Engineer: The surface this nanobody covers is a mostly helical face of a DUF1476 domain-containing protein from Pseudomonadota, with hydrophobic side chains lying beside a run of lysines.

The target sequence is: MSSFDERKNALETKFVLDAAKEFKVAAKRNKALGLWVADIIGHTDPDKYALEVIASDMEEAGDDDVFRKVKSDLATAGADISDEAIREKMAALLSEARTSVYESE

The starting nanobody is: QVQLQESGGGLVQPGSSLRLSCAASGFTFPDYLMAWVRQAPGKGPEWVSSILWGVPGGWYATSVKGRFSISRDNPSKTLYLQMNSLRPEDSAVYYCARLKLFDDNDGDYYRGQGTQVTVSS

Here is the predicted structure of the unmutated complex.
Amino acid sequence: MSSFDERKNALETKFVLDAAKEFKVAAKRNKALGLWVADIIGHTDPDKYALEVIASDMEEAGDDDVFRKVKSDLATAGADISDEAIREKMAALLSEARTSVYESE
Amino acid sequence: QVQLQESGGGLVQPGSSLRLSCAASGFTFPDYLMAWVRQAPGKGPEWVSSILWGVPGGWYATSVKGRFSISRDNPSKTLYLQMNSLRPEDSAVYYCARLKLFDDNDGDYYRGQGTQVTVSS
Repeated sequence: MSSFDERKNALETKFVLDAAKEFKVAAKRNKALGLWVADIIGHTDPDKYALEVIASDMEEAGDDDVFRKVKSDLATAGADISDEAIREKMAALLSEARTSVYESE
Repeated sequence: QVQLQESGGGLVQPGSSLRLSCAASGFTFPDYLMAWVRQAPGKGPEWVSSILWGVPGGWYATSVKGRFSISRDNPSKTLYLQMNSLRPEDSAVYYCARLKLFDDNDGDYYRGQGTQVTVSS
């Protein structure tokens, strides 16, 4: 196997994996959001709750499904968190997730 | 040591169905995000679908939503992509890929060698 072939294969693998990075950004944001909400509501299994938040982002472009889920769960737990505070946290966590996924790029 | 092997591709007519499989070994399969990515000749790679352990259902690119279905069988360490209503634009090499979602080490991306799907009349 020549070194040219090894470099070509490495570049092709990187391009294939980079196509999944935008999905990973969204999933990482939703995990972090779920952990934040789980702490506020005192959820006994924060990792499971974070997976539920990740799952809620299946139907719409954007993040309105995620917003509605976390708003509902916060309200059910009696937390006094405004819509604006939720949206602001979602935006901050998205920026952090994007940086984390693309930081070496 | 991490190995992913795709199979199930072939030459089919438009409107046909195919089921792709990805056999996984060398890691704890349930702990990872798995994805299908495809690449047509002369085009950049395109994310197709993803699934996460413990979450029912999956995520899909708009171009395949409603036609493709991703699933996994954790005991057999196998990822599946059911592709229905295939179109010529679905022709590509399909790769399964493993991604770490839950730690910051992005150097652990892996993919298989791919399986060719050709949709042609």

How do they fit together?

Analyst: All the structures and binding effects here are computed predictions, and none is a measurement. Numbering runs sequentially along each chain, with no antibody scheme.

The binder's framework residues Val37, Pro45 and Trp47 cover the target helix from Phe15 to Phe23. Its CDR2 loop reaches target Leu51, Ile54 and Met58, while CDR3 extends toward target Lys24, Lys28 and Lys31.

Engineer: In CDR3, Leu99 rests against target Ala20. What happens with valine in place of Leu99?

Analyst: Predicted binding is about the same, so the starting design stays. Valine meets target Lys24 instead, suggesting that either aliphatic side chain can find a contact along this helix.

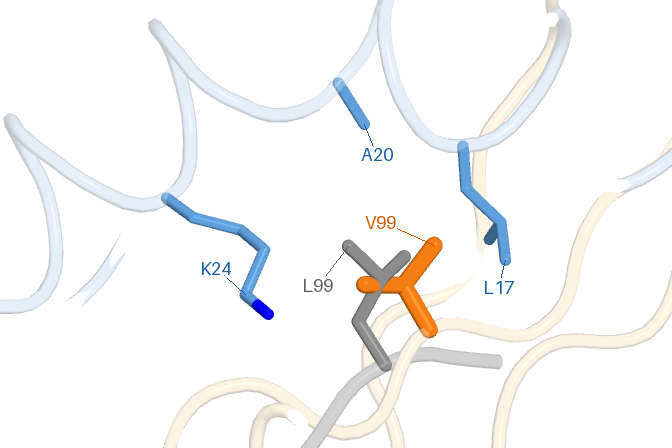
Valine in place of Leu99, with the old side chain gray, the new one orange, and target Leu17, Ala20 and Lys24 blue. These views use one predicted model apiece and draw its polar contacts as dashes; the text counts only contacts that most of the models share.

Engineer: Binder Asp106 forms a salt bridge with target Lys24. What about asparagine in place of Asp106?

Analyst: The complex is predicted to be about as stable, and the change is not kept. The neutral amide has no lasting target contact. The bridge probably contributes little, as is common for charge pairs exposed to water.

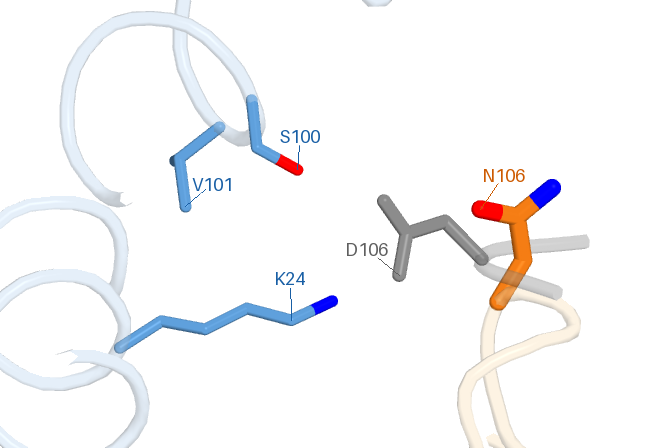
Asparagine in place of Asp106, near target Lys24, Ser100 and Val101.

Engineer: One variant has tyrosine in place of Leu52 and leucine in place of Phe102. Binder Leu52 grazes target Leu51 and Ile54, while Phe102 lies against target Lys31 and Ile54. How does it fare?

Analyst: It is predicted to bind worse and is set aside. Its placement on the target is too uncertain to describe contacts. Tyrosine might crowd CDR2, or leucine might underfill the ring's space, but the effects cannot be separated.

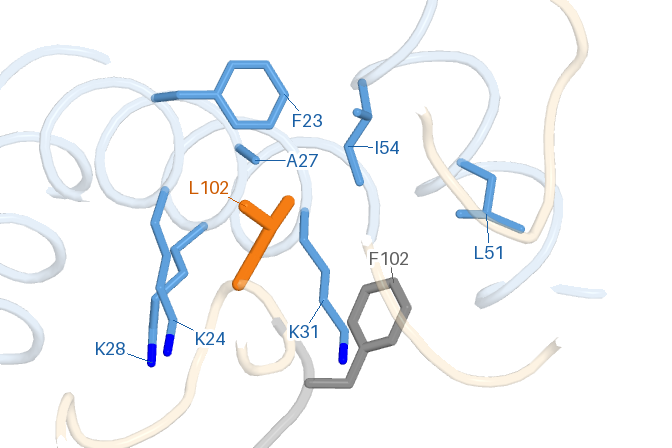
Leucine in place of Phe102, overlaid on the earlier design's pose, with target residues including Ala27, Lys31 and Ile54.

Engineer: What about aspartate in place of Trp53 with methionine in place of Trp59? Binder Trp53 only brushes target Leu51. Trp59 sits against target Phe23, Ile54 and Met58 and hydrogen-bonds to the backbone of target Asp57.

Analyst: Together they are predicted to destabilize the complex, so neither is kept. No reliable binding arrangement emerges. Losing the broad ring of Trp59 is a plausible cause, although the aspartate may also matter.

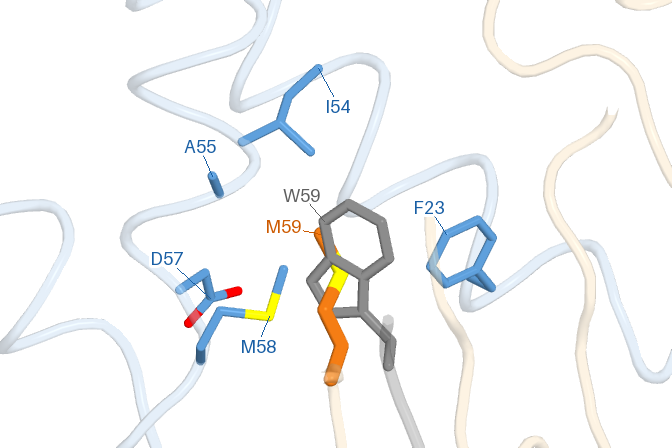
Methionine in place of Trp59, with target residues including Phe23, Ile54 and Met58.

Engineer: In CDR3, Tyr109 touches target Leu17 and hydrogen-bonds to target Lys24. What does aspartate in place of Tyr109 do?

Analyst: This variant is predicted to bind far better and becomes the best design so far. Asp109 keeps the Leu17 contact and forms a salt bridge with Lys24, which probably outweighs having the target's negative Glu105 nearby. Elsewhere, target Lys28 gains a hydrogen bond to the backbone of binder Leu101 and loses its bridge to binder Asp104.

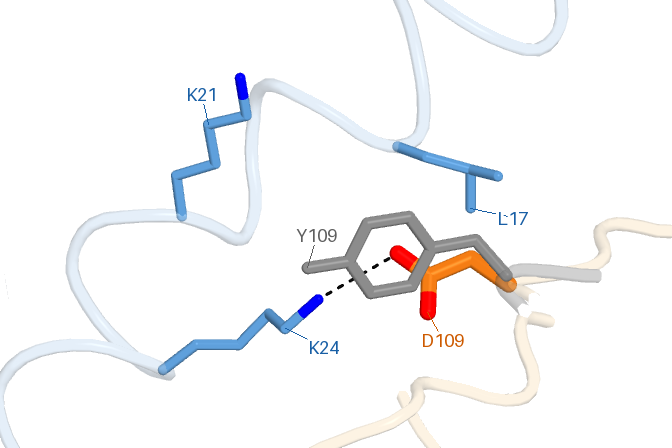
Aspartate in place of Tyr109, beside target Leu17, Lys21 and Lys24.

Engineer: With that aspartate paired to target Lys24 but close to Glu105, what about lysine in place of Asp109?

Analyst: The reversal is predicted to destabilize the complex, so aspartate stays. Lysine only skims target Thr13 and Leu17, and both the salt bridge and binder Leu101's backbone bond disappear. Complementing Lys24 appears to matter more than avoiding Glu105.

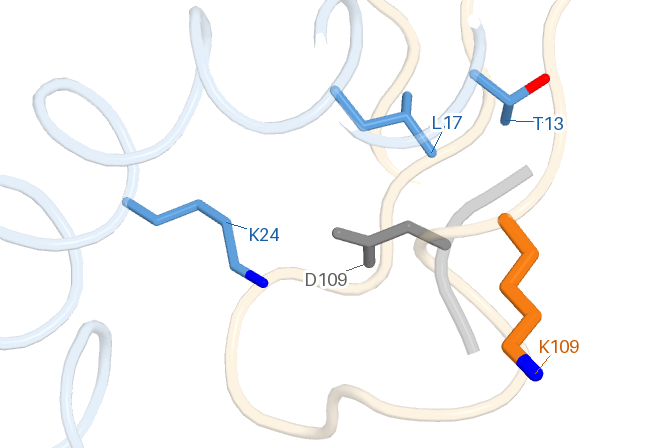
Lysine in place of Asp109, beside target Thr13, Leu17 and Lys24.

Engineer: The binder's Gly58, in CDR2, makes only glancing contact with the target's Met58. How does proline in place of Gly58 compare?

Analyst: It is predicted to bind worse, and glycine remains. Proline touches Met58 just as lightly, so contacts do not explain the result. Its ring may forbid a backbone shape that glycine allows.

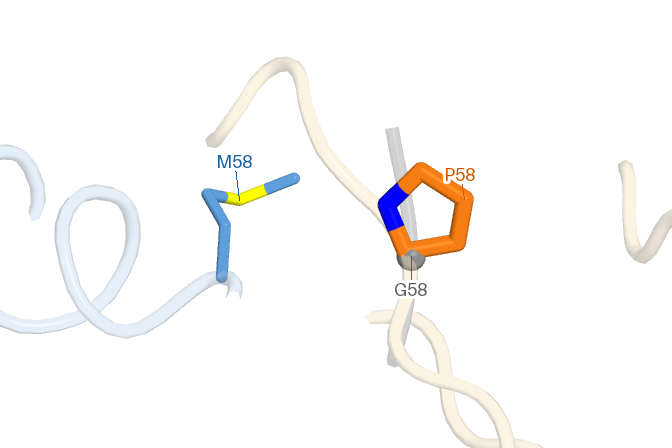
Proline in place of binder Gly58, next to target Met58.

Engineer: Binder Lys100 hydrogen-bonds through its backbone to target Lys24. What follows from aspartate in place of Lys100?

Analyst: Predicted binding hardly moves, so lysine stays. The backbone bond survives, which may explain the tolerance for either charge. Binder Leu101 loses contact with Lys24, while binder Asp109 is no longer close to target Glu105.

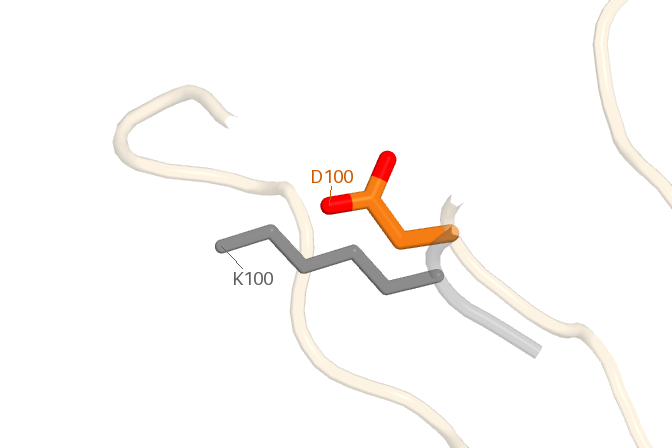
Aspartate in place of Lys100, with no target residue close enough to draw.

Engineer: In CDR2, Trp53 still just grazes target Leu51. What about proline in place of Trp53?

Analyst: That is predicted to stabilize the complex, and it joins Asp109 in the best design so far. Proline also scarcely reaches Leu51, but contacts appear elsewhere: binder Trp47 with target Ala19, binder Leu99 with target Lys24, and binder Phe102 with target Lys28. The benefit seems indirect, perhaps from a stiffer loop that seats the whole binder more snugly.

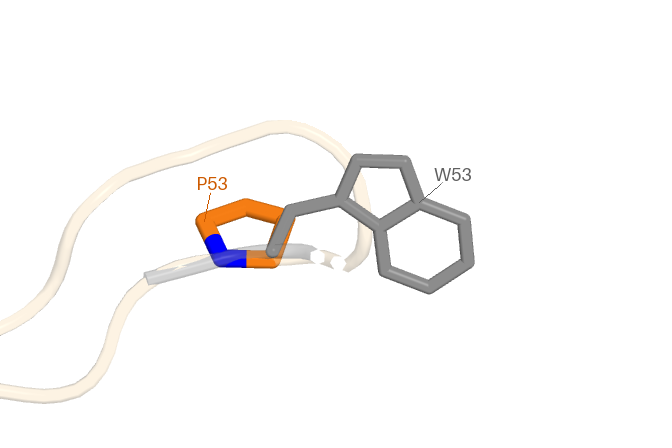
Proline in place of Trp53, with no target residue near enough to show.

Engineer: Binder Trp59 lies against target Phe23, Ile54 and Met58. How does arginine in place of Trp59 fare?

Analyst: The variant is predicted to bind worse and is dropped. Arginine contacts target Phe23, Asp57 and Met58 and hydrogen-bonds to the backbones of Ile54 and Asp57, while binder Lys65 loses its bond to the Met58 backbone. The new polar bonds probably cannot repay the cost of removing an aromatic ring and partly burying a charge.

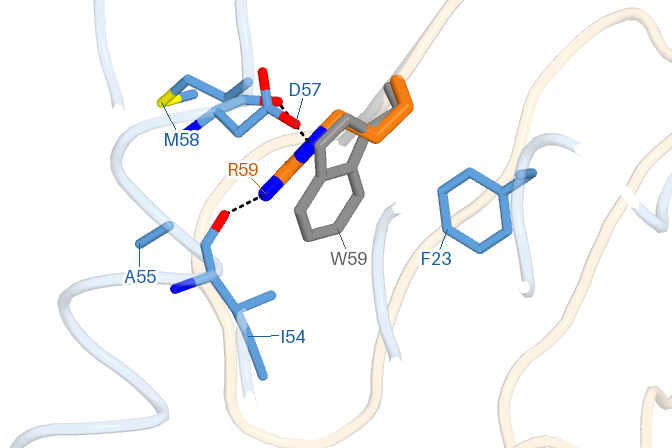
Arginine in place of Trp59, among target Phe23, Ile54, Ala55, Asp57 and Met58.

Engineer: Binder Leu52 now rests on target Ile54. What does isoleucine in place of Leu52 do?

Analyst: It leaves predicted stability essentially unchanged, and leucine is retained. Isoleucine leans on target Phe23 instead. Binder Trp59 gains a hydrogen bond to the target backbone at Asp57, and binder Lys65 loses its own at Glu59. These look like even trades.

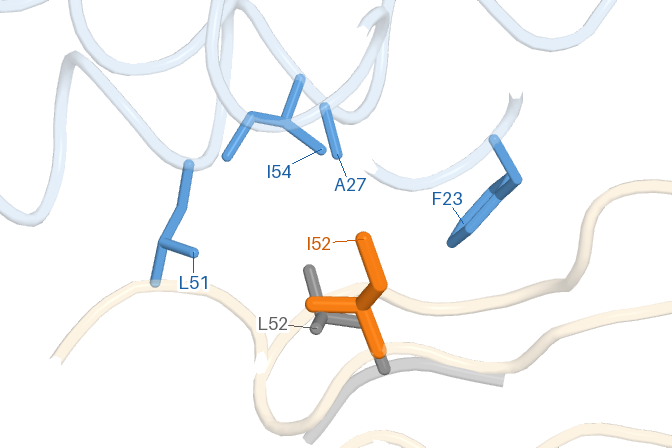
Isoleucine in place of Leu52, among target Phe23, Ala27, Leu51 and Ile54.

Engineer: And glycine in place of Leu52, at that same contact with target Ile54?

Analyst: This one is predicted to bind far worse, so leucine stays. Glycine merely brushes target Met58. Binder Leu99 picks up target Phe23, but binder Trp47 loses target Ala19, and binder Leu101 loses its contact with target Lys24 and its backbone bond to Lys28. Aliphatic bulk here probably supports the wider interface, whereas glycine may leave a gap and loosen the loop.

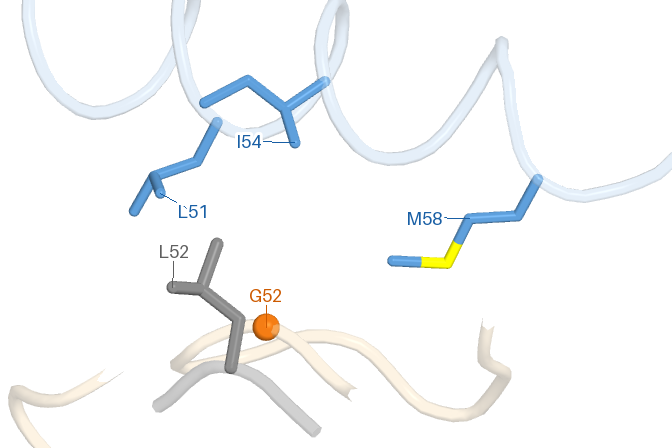
Glycine in place of Leu52, with target Leu51, Ile54 and Met58.

Engineer: In CDR3, Asp103 forms a salt bridge with target Lys28, and Tyr110 lightly touches target Leu17. What about tyrosine in place of Asp103 with arginine in place of Tyr110?

Analyst: The pair is predicted to stabilize the complex, and both enter the best design so far. Tyr103 gives up the bridge and hydrogen-bonds to target Lys31, Arg110 remains at the edge of Leu17, and binder Leu101 now nestles against Lys28. A closer fit along the lysines may be responsible, but neither change can take the credit alone.

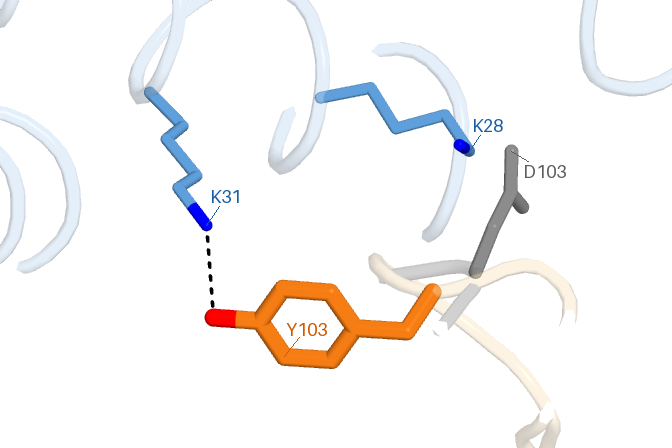
Tyrosine in place of Asp103, beside target Lys28 and Lys31.

Engineer: In this design, binder Trp59 still covers target Phe23, Ile54 and Met58. What does arginine in place of Trp59 do here?

Analyst: It is again predicted to bind worse, so tryptophan remains. Arginine keeps Phe23 and hydrogen-bonds to the target backbone at Ile54, Ala55 and Asp57. Nearby contacts shuffle, and binder Lys65 gains a salt bridge with target Glu59. The result suggests once more that this patch values hydrophobic cover above added polar bonds.

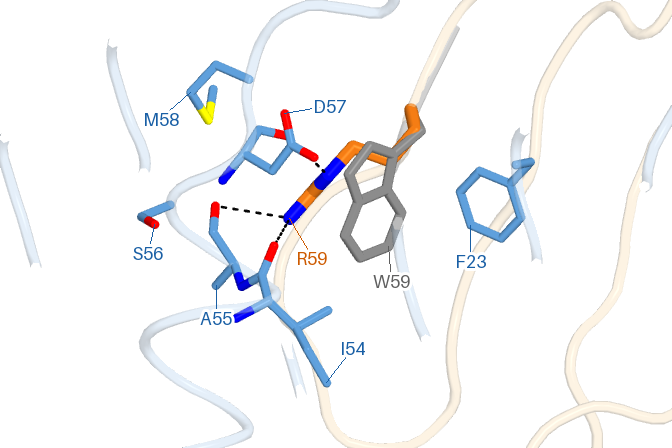
Arginine in place of Trp59, with target Phe23 and the stretch from Ile54 to Met58.

Engineer: Binder Leu52 still meets target Ile54. How does isoleucine in place of Leu52 compare in this setting?

Analyst: Predicted binding is again comparable, and the change is not adopted. Isoleucine shifts to target Phe23, and binder Trp59 bonds to the target's Asp57 backbone. Binder Leu99 loses target Ala20, and binder Arg111 loses its hydrogen bond to target Asn9. Similar bulk seems to suffice despite the different branching.

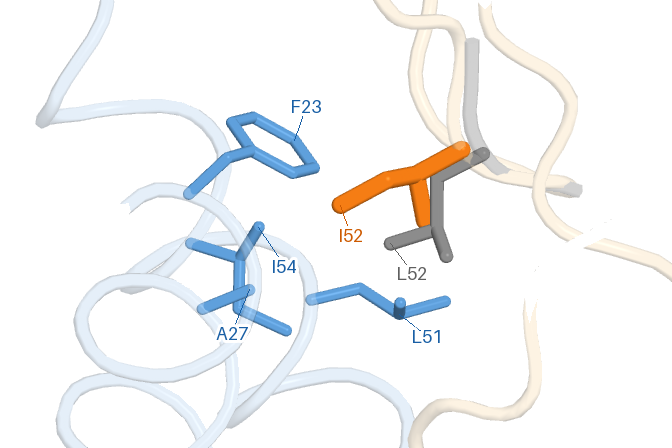
Isoleucine in place of Leu52, shown with target Phe23, Ala27, Leu51 and Ile54.

Engineer: Binder Tyr103 bonds to target Lys31, and binder Arg110 skims target Leu17. What about glutamate in place of Tyr103 with asparagine in place of Arg110?

Analyst: These changes are predicted to destabilize the complex and are not kept. Glutamate finds no persistent partner despite the nearby lysines, and asparagine only skims Leu17. Binder Val37 and Ala97 lose Leu17, and binder Trp47 loses target Ala19. The binder may sit less closely along the helix, through either change or both.

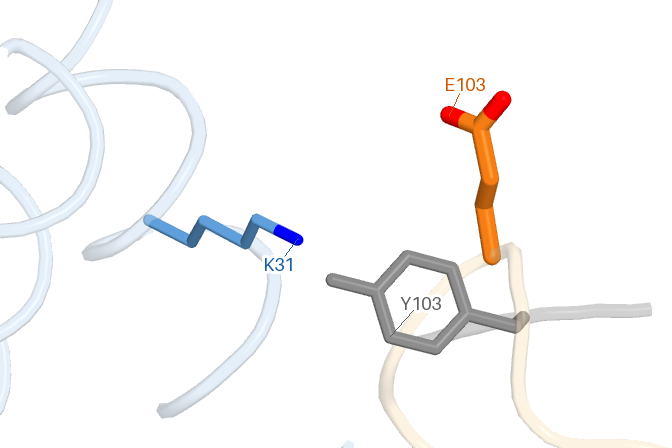
Glutamate in place of Tyr103, near target Lys31.

Engineer: In CDR2, Pro56 has only marginal contact with target Met58. What happens with tyrosine in place of Pro56?

Analyst: It is predicted to bind about equally well, so proline stays. Tyrosine's contact with Met58 is just as marginal. Binder Trp59 gains a hydrogen bond to target Asp57, while binder Leu52 loses target Ile54. The position probably lies too far out for a larger ring to help.

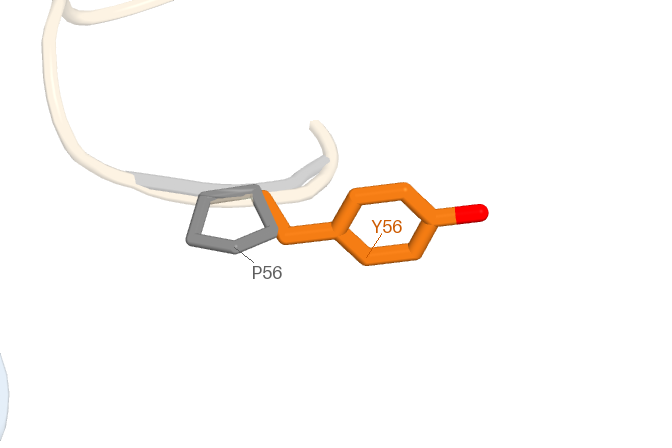
Tyrosine in place of Pro56, with no target residue close enough to appear.

Engineer: Which design comes out best overall?

Analyst: The one carrying Pro53, Tyr103, Asp109 and Arg110. It is predicted to bind far better than the start, and its interface is modelled with confidence.

Its sequence is: QVQLQESGGGLVQPGSSLRLSCAASGFTFPDYLMAWVRQAPGKGPEWVSSILPGVPGGWYATSVKGRFSISRDNPSKTLYLQMNSLRPEDSAVYYCARLKLFYDNDGDDRRGQGTQVTVSS

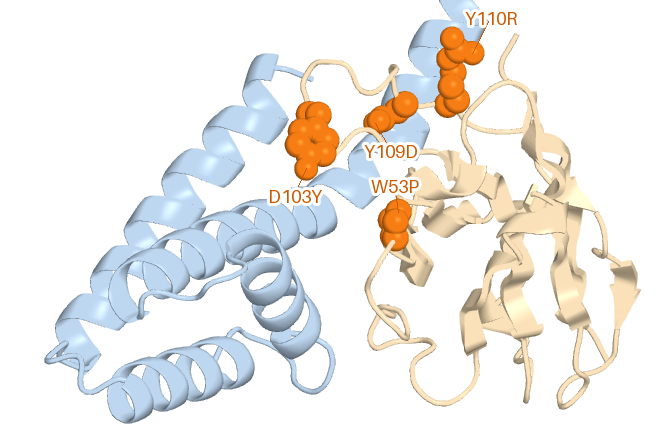
The whole final complex, with the target pale blue, the binder pale orange and side chains that differ from the start as orange spheres.

Engineer: What does this target want from a binder?

Analyst: The predictions favor hydrophobic cover with well-placed polar partners beside it. Binder Val37, Pro45 and Trp47 cover the target helix from Phe15 to Phe23. Around target Phe23, Ile54 and Met58, the binder does best with aromatic Trp59 and with leucine or isoleucine at 52. Proline at binder position 53 and glycine at 58 are favored, probably for loop shape.

Along the target's lysines, the clearest preference is for binder Asp109 opposite Lys24. Binder Leu101 and Phe102 lie along the stretch from target Lys24 to Lys31, and binder Tyr103 and Arg110 are favored as a pair.

The predictions argue against glycine at binder position 52, proline at 58, arginine at 59 and lysine at 109. They also give no support to adding acidic residues indiscriminately: introducing one at 100 or removing one at 106 makes little difference, so the expected benefit of a charge depends on exactly where it sits.